Designing a minibinder against a DMP19 family protein

The target was a DMP19 family protein from Paenibacillaceae.

Target sequence: MEIHQTVIRRLLPDDKELINASADEIMDHVGIKRYSEENIQLKDEEVFYKLPALLRDIVLLIDFDTELNMNGILGFLENSTGKYFNETIEVLERIGAAHDANALKDIKRILKNTI

Starting binder: MRKLKDPKNLEEFLEFLEERVEEAKEFGFSDVEAEKLAEIMLEFYKYQNENKESYGEKAVKELIEDLKNEDVSEERLEKIRKKVFDLP

This is the structural model for those sequences.
């Protein structure tokens, strides 16, 4: 792992704020910081795969929720989130969201059949 | 260490989280940071077991409607397929 510890820590509030923060507050902070220009290196595919699994899974879930709400399924598929389509299925399976995981598998099948 | 398949129940999910917390600490996260990340994942797990709303099922309906209404050009679809299927 490279210098990512400092950069990735900018995704979380400092420990003082973190102790009392709700899950929603933390996820909002991660979402805002992930999309900021100062953290553009975190959009790099090589950096993403070097993240610890907890943070990577949380980012995948935030992106799933955010992109679907903001830009719909086409936005989710077209934007950088589409690169992690399979990883998104995997994290949804890990948290027990079987309906969402299966729906994404159906979307993949639909896309294949329109070829 | 043997990799677990997807957790099948809360007990397995908690074991998964404990292992991931240790990985985060080895990466350099503080105890507070690693534990809060695990807390967020546990909240996602509980949400899925307590709620029935499915964003994915709505997304399937949206895609079918978008394709039916010709809202998506063939060029746009090709870019999407390359990304989703990891094609050059």
């Amino acid at each position: 792992m490279e210098i990512h510890q400092t950069v990735i820590r900018r995704l979380l509030p400092d420990d003082k704020e973190l102790i009392n923060a709700s899950a929603d507050e933390i996820m909002d902070h991660v979402g805002i910081k992930r999309y900021s220009e100062e953290n553009i290196q975190l959009k790099d595919e090589e950096v993403f795969y070097k993240l610890p699994a907890l943070l990577r899974d949380i980012v995948l879930l935030i992106d799933f929720d955010t992109e679907l709400n903001m830009n719909g399924i086409l936005g989710f598929l077209e934007n950088s989130t589409g690169k992690y389509f399979n990883e998104t299925i995997e994290v949804l399976e890990r948290i027990g969201a079987a309906h969402d995981a299966n729906a994404l598998k159906d979307i993949k099948r639909i896309l294949k059949n329109t070829i | 260490m043997r990799k677990l398949k997807d957790p099948k129940n809360l007990e397995e999910f908690l074991e998964f989280l404990e292992e991931r917390v240790e990985e985060a600490k080895e990466f350099g996260f503080s105890d507070v940071e690693a534990e809060k990340l695990a807390e967020i994942m546990l909240e996602f797990y509980k949400y899925q077991n307590e709620n029935k709303e499915s964003y994915g099922e709505k997304a399937v309906k949206e895609l079918i409607e978008d394709l039916k209404n010709e809202d998506v050009s063939e060029e746009r679809l090709e870019k999407i397929r390359k990304k989703v299927f990891d094609l050059p």

All structures and effects on binding described here came from computational prediction, and none was measured.

1. The first mutant was Y55L/K83N. Binder Y55 lay against target F64 and hydrogen-bonded to D65, while binder K83 bonded to the backbone of target E78. Our calculations indicated that the pair favored complex formation, and it became the current lead. L55 packed on target F64 and D65, and N83 bonded to the backbone of target L77, E78 and N79. A short amide may suit that backbone better than a flexible lysine, though neither edit was tested alone.

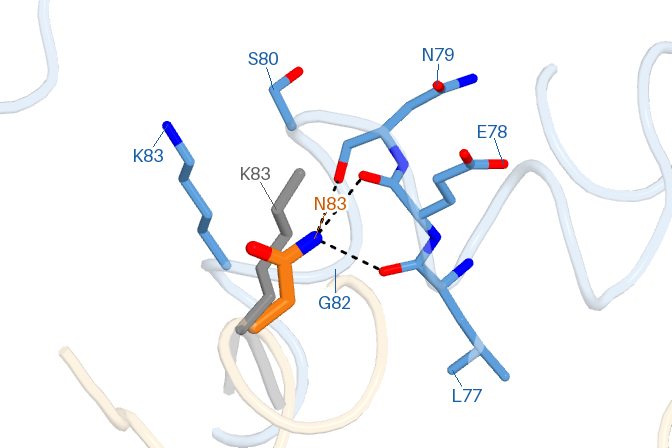
K83N near target L77, E78 and N79, with the old side chain gray, the new one orange and target residues blue. Here and below, any dashes link polar atoms that lie close in one sampled model; the text follows the consensus of the predictions, so the two can differ.

2. F27G/V32I/E33Q changed residues that touched target Q5, I8 and P52 (F27), rested on L18 and I19 (V32), and paired with R9 close to the like-charged D15 (E33). With these edits, the modelled complex stayed as stable as before, and the lead was kept. G27 lost its contacts, I32 added target D15, and Q33 gave up both the salt bridge and the repulsion. Gains and losses may have cancelled.

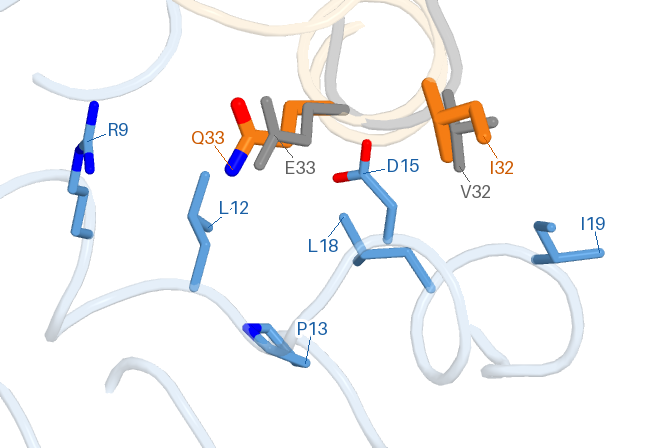
E33Q and V32I near target R9, D15, L18 and I19.

3. In K5E/F44L, the original lysine only grazed target R94, whereas the phenylalanine spanned target M27, L61 and I95. This mutant was predicted to bind about as tightly as the current lead and was set aside. E5 made no lasting contact and L44 reached only target M27, suggesting that the full reach of the ring was dispensable.

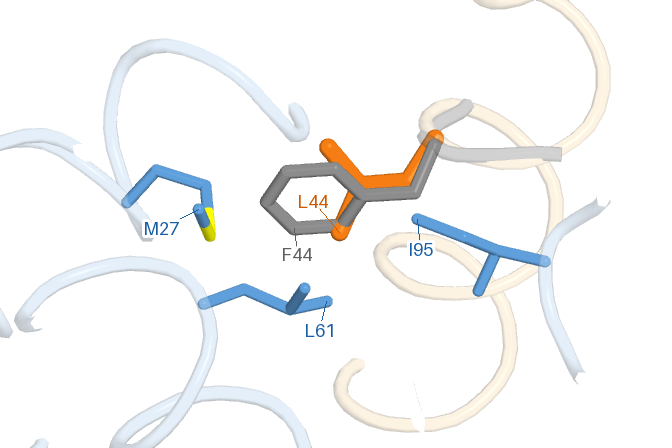
F44L with target M27, L61 and I95.

4. Next came L37E/Y45F/I80M. Binder L37 sat among target L12, L54, L55 and I58, Y45 touched I95, and I80 touched L77, E78 and L111. Introduced into the current lead, the edits produced a predicted loss in binding and were dropped. F45 and M80 kept the old contacts, with M80 adding target L74, but E37 lost L12. The cost of burying a carboxylate among hydrocarbon side chains was the likeliest cause.

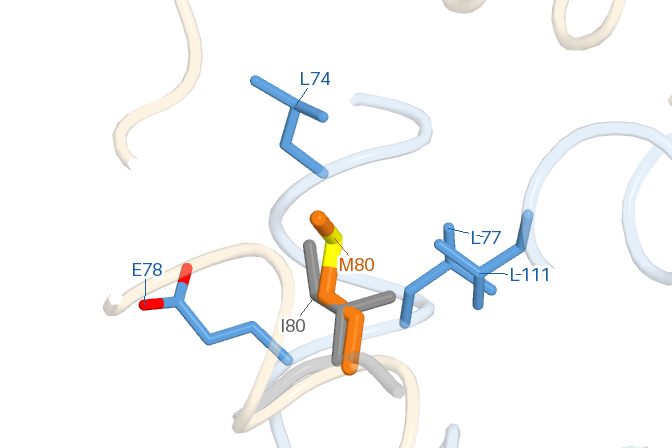
I80M with target L74, L77, E78 and L111.

5. A34S/D66E altered an alanine that brushed target L54 and an aspartate resting on target L74. Calculations indicated that the pair was neutral toward complex formation, so the lead stood. Both new residues kept the same contacts, as seemed reasonable for modest changes at lightly engaged positions.

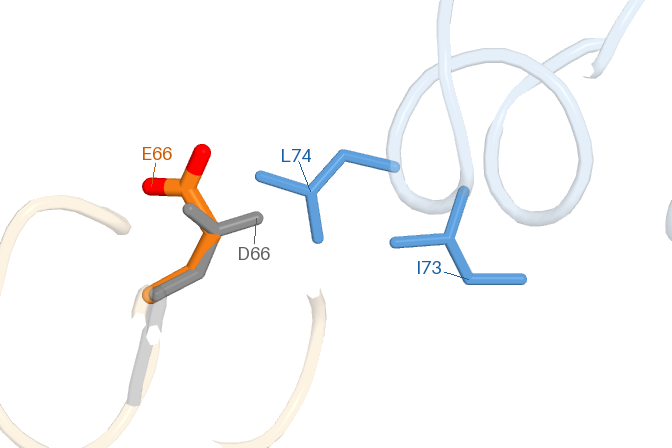
D66E beside target I73 and L74.

6. In L63I/D86E, the original leucine packed against target I73, I107, I110 and L111, and the aspartate lay at the fringe of target K83 and N86. The modelled complex held as before, and the lead was unchanged. I63 traded target I110 for L74, while E86 had no persistent partner. This hydrophobic patch apparently accepted either branching pattern.

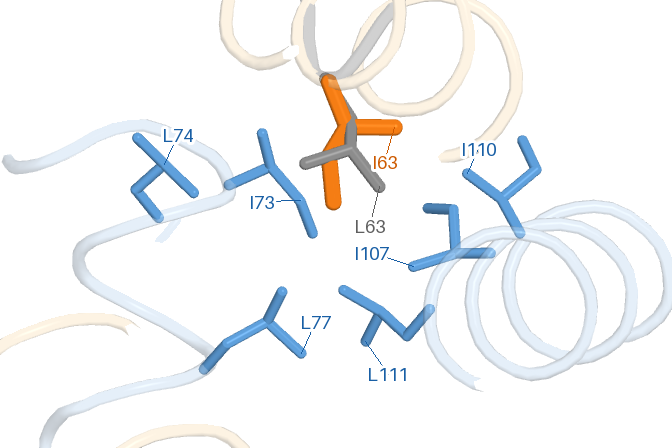
L63I among target I73, L74, I107, I110 and L111.

7. E33K/E43K/N49R followed. Binder E33 paired with target R9 but lay near D15, E43 grazed target A23, and N49 had no steady partner. The mutant was predicted to bind more tightly and became the current lead. K33 formed a salt bridge with target D15, K43 formed another with D24 and packed on M27, and R49 just reached I95 and G96. Better charge matching along this acidic stretch was a plausible reason, although no edit was isolated.

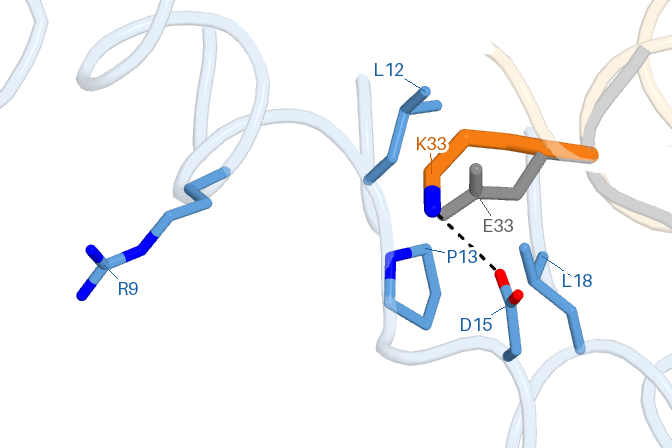
E33K near target R9, L12, D15 and L18.

8. V32I/L63F enlarged two binder residues, V32 on target D15, L18 and I19, and L63 on target I73, I107, I110 and L111. The edits produced no net change in predicted binding and were not retained. I32 lost target D15, while F63 added L74 and L77. The patch evidently had room for a ring, but more contacts did not mean a better design.

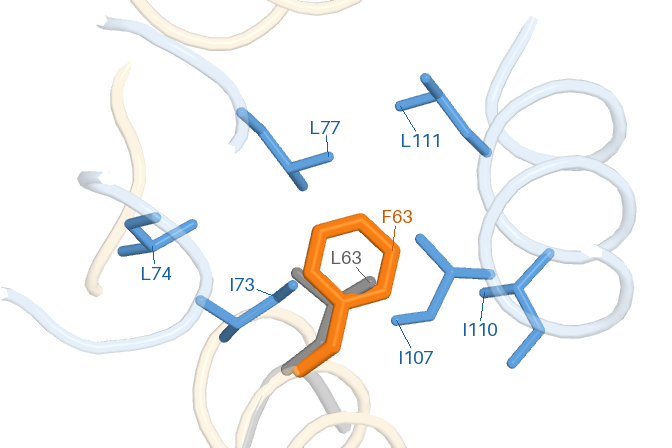
L63F among target I73, L74, L77, I107, I110 and L111.

9. V32H/L37T replaced the valine on target D15, L18 and I19 and the leucine in the target's L12, L54, L55 and I58 pocket. Our calculations indicated that the pair disfavored complex formation, and it was discarded. H32 gained a hydrogen bond to the backbone of target L18, but T37 lost L54 and L55. The smaller, more polar threonine probably left the pocket underfilled, though the histidine may have contributed.

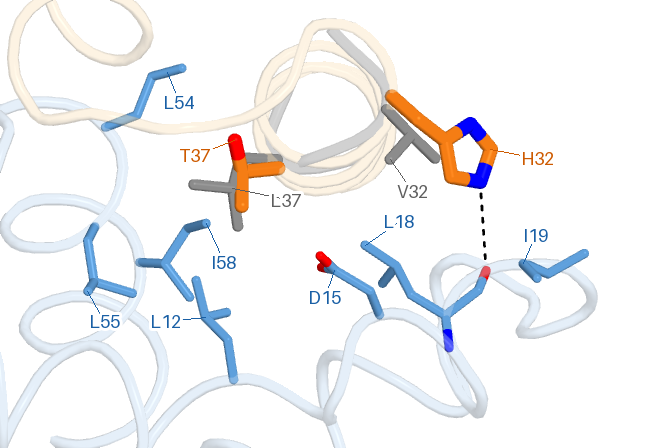
L37T and V32H with target L12, L18, I19, L54, L55 and I58.

10. In D6V/Y47K/I80M, binder D6 lay near the like-charged target E93, Y47 had no regular contact, and I80 touched target L77, E78 and L111. The complex was computed to be about as stable as before, so the lead remained. V6 touched target E93 without repulsion, K47 found no partner, and M80 exchanged L111 for L74. Relieving a charge clash in a probably exposed loop seemed to be worth little.

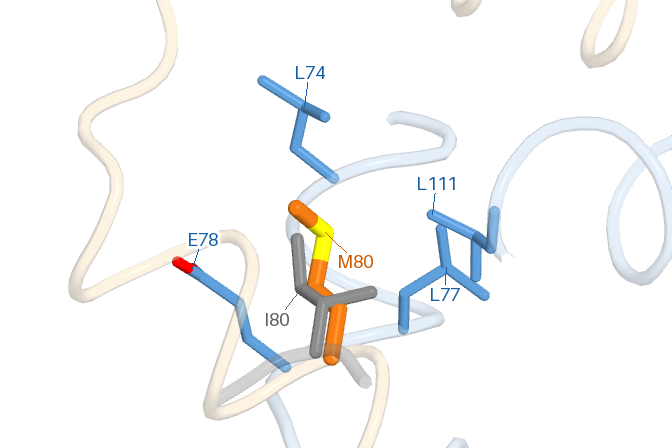
I80M beside target L74, L77, E78 and L111.

11. L37W/R49Q/S54T changed the leucine among target L12, L54, L55 and I58, the arginine skimming target I95 and G96, and a serine hydrogen-bonded to target D100. This mutant was predicted to bind far less tightly than the current lead and was rejected. Q49 and T54 preserved the old contacts, and W37 even added target V30, so lost contacts at these positions did not explain the result. The bulky indole may have crowded the pocket, but it was not tested alone.

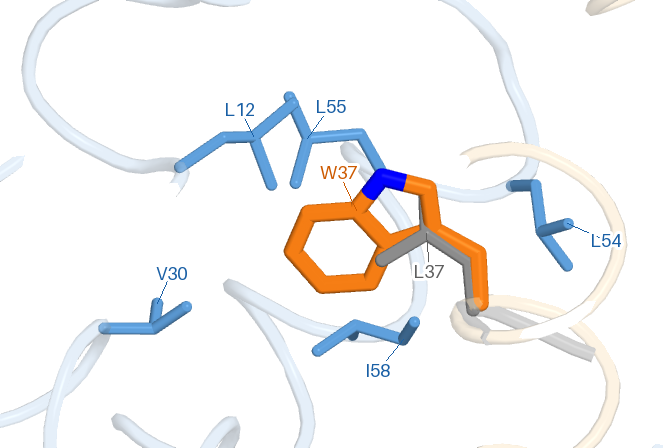
W37 replacing L37 among target L12, V30, L54, L55 and I58.

12. Y47K/V60Y combined an edit at the unengaged Y47 with one at V60, which packed on target A103 and I107. Introduced into the current lead, they left predicted binding essentially unchanged and were not kept. K47 again had no partner, while Y60 lay across target D106, I107 and I110. This site seemed open enough for a larger side chain to settle along the helix.

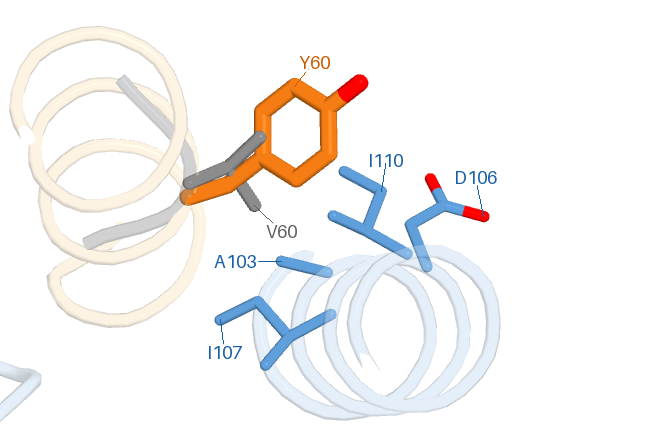
V60Y with target A103, D106, I107 and I110.

13. In K33Q/V60Y/I80M, binder K33 had paired with target D15, V60 had touched A103 and I107, and I80 had touched L77, E78 and L111. Calculations indicated a neutral effect on complex formation, and the lead stayed. Q33 lost the salt bridge but bonded to the backbone of target P13, Y60 lay as in the previous mutant, and M80 added target L74. The lysine's charge thus appeared replaceable, at least in this combination.

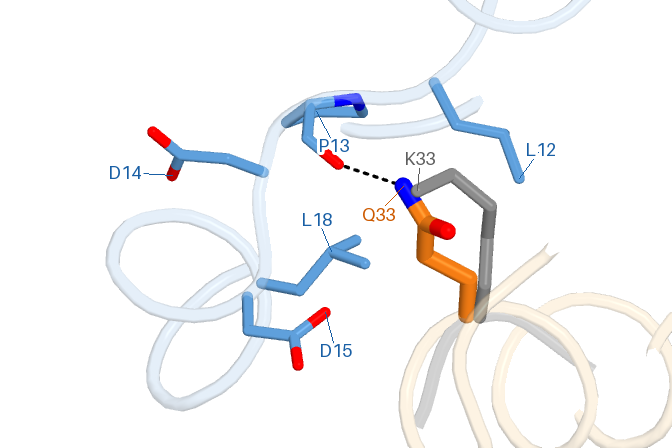
K33Q near target L12, P13, D15 and L18.

14. V60K/I80M revisited the valine on target A103 and I107 and the isoleucine on target L77, E78 and L111. The predicted complex neither strengthened nor weakened appreciably, so the lead was kept. K60 formed a salt bridge with target D106 while still touching I107, and M80 again added L74. An exposed ion pair may gain little because it competes with water.

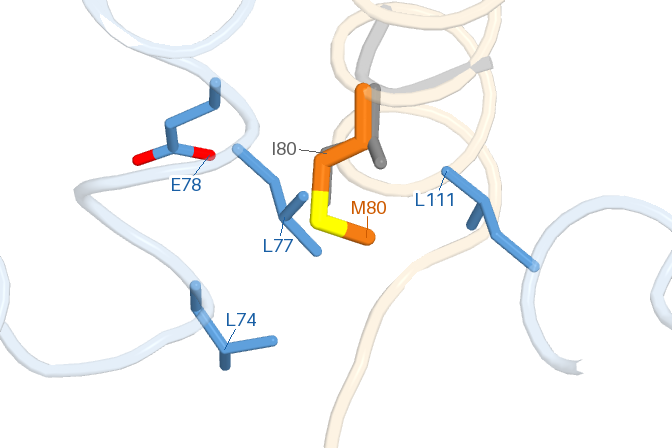
I80M against target L74, L77, E78 and L111.

15. F13K/K79A replaced a phenylalanine packed on target I95 and a lysine resting on target E78. The mutant was predicted to bind less tightly than the current lead and was dropped. K13 only skimmed target R94, I95 and G96, and A79 made scant contact with E78. Losing nonpolar cover for target I95 was a likely cost, though the shortened residue 79 could have shared the blame.

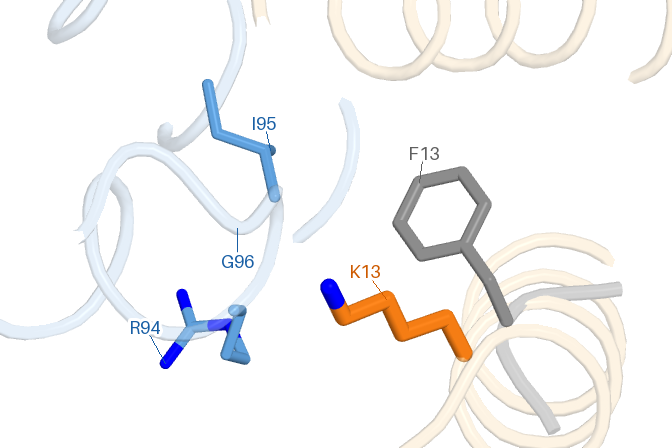
F13K near target R94, I95 and G96.

16. In Q48E/L67Q, the original glutamine hydrogen-bonded to the backbone of target I95 and G96, and the leucine brushed target I110 and T114. The edits produced a loss in predicted binding and were not adopted. Q67 gained a hydrogen bond to target T114, but E48 lost its backbone bonds and sat near the acidic D100. A carboxylate cannot donate hydrogen bonds as an amide does, which, together with repulsion, may have explained the loss.

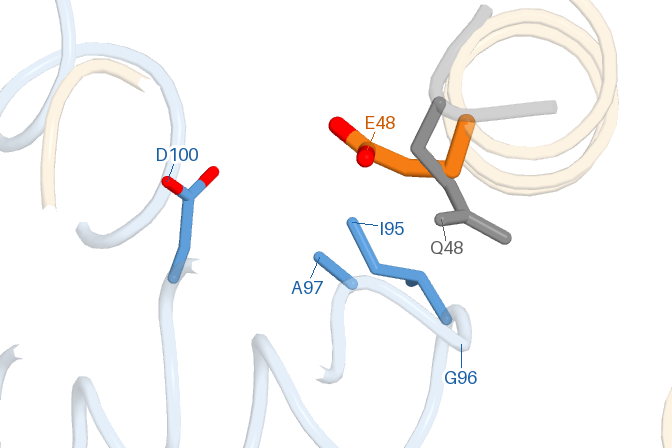
Q48E with target I95, G96, A97 and D100.

The best design overall was mutant 7, which carried Y55L/K83N/E33K/E43K/N49R. It was predicted to bind far better than the starting binder, with a confidently modelled interface.

Final binder: MRKLKDPKNLEEFLEFLEERVEEAKEFGFSDVKAEKLAEIMLKFYKYQRENKESLGEKAVKELIEDLKNEDVSEERLEKIRKNVFDLP

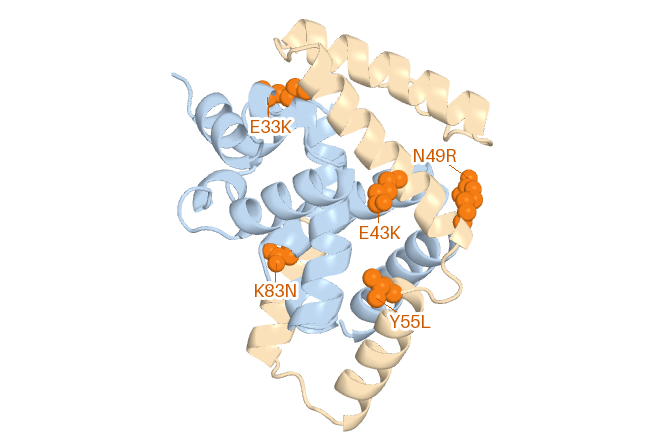
The whole final complex, with the target pale blue, the binder pale orange and side chains that differ from the start as orange spheres.

The predictions favored a medium-sized hydrophobic side chain at binder position 37, facing target L12, L54, L55 and I58 and flanked by binder I40 and M41. Every mutant with a charged, small polar or very bulky residue at 37 fared worse, although each carried other edits. The models also favored nonpolar cover of target I95 by binder F13, and an amide at position 48 for the neighboring target backbone. A second hydrophobic surface, around target I73, L74, I107 and L111, was more forgiving. It accepted leucine, isoleucine or phenylalanine at binder position 63, and varied side chains at 60 and 80, without gain.

Among polar contacts, the favored design placed lysines at binder positions 33 and 43 opposite target D15 and D24, with glutamine also tolerated at 33. It combined leucine at 55 with asparagine at 83, which bonded to the backbone of target L77 to N79, and retained the hydrogen bonds from binder residues 54 to 56 to target D100. The predictions argued against burying charge in the leucine-lined pocket, placing an acid near target D100, or adding bulk merely to make more contacts.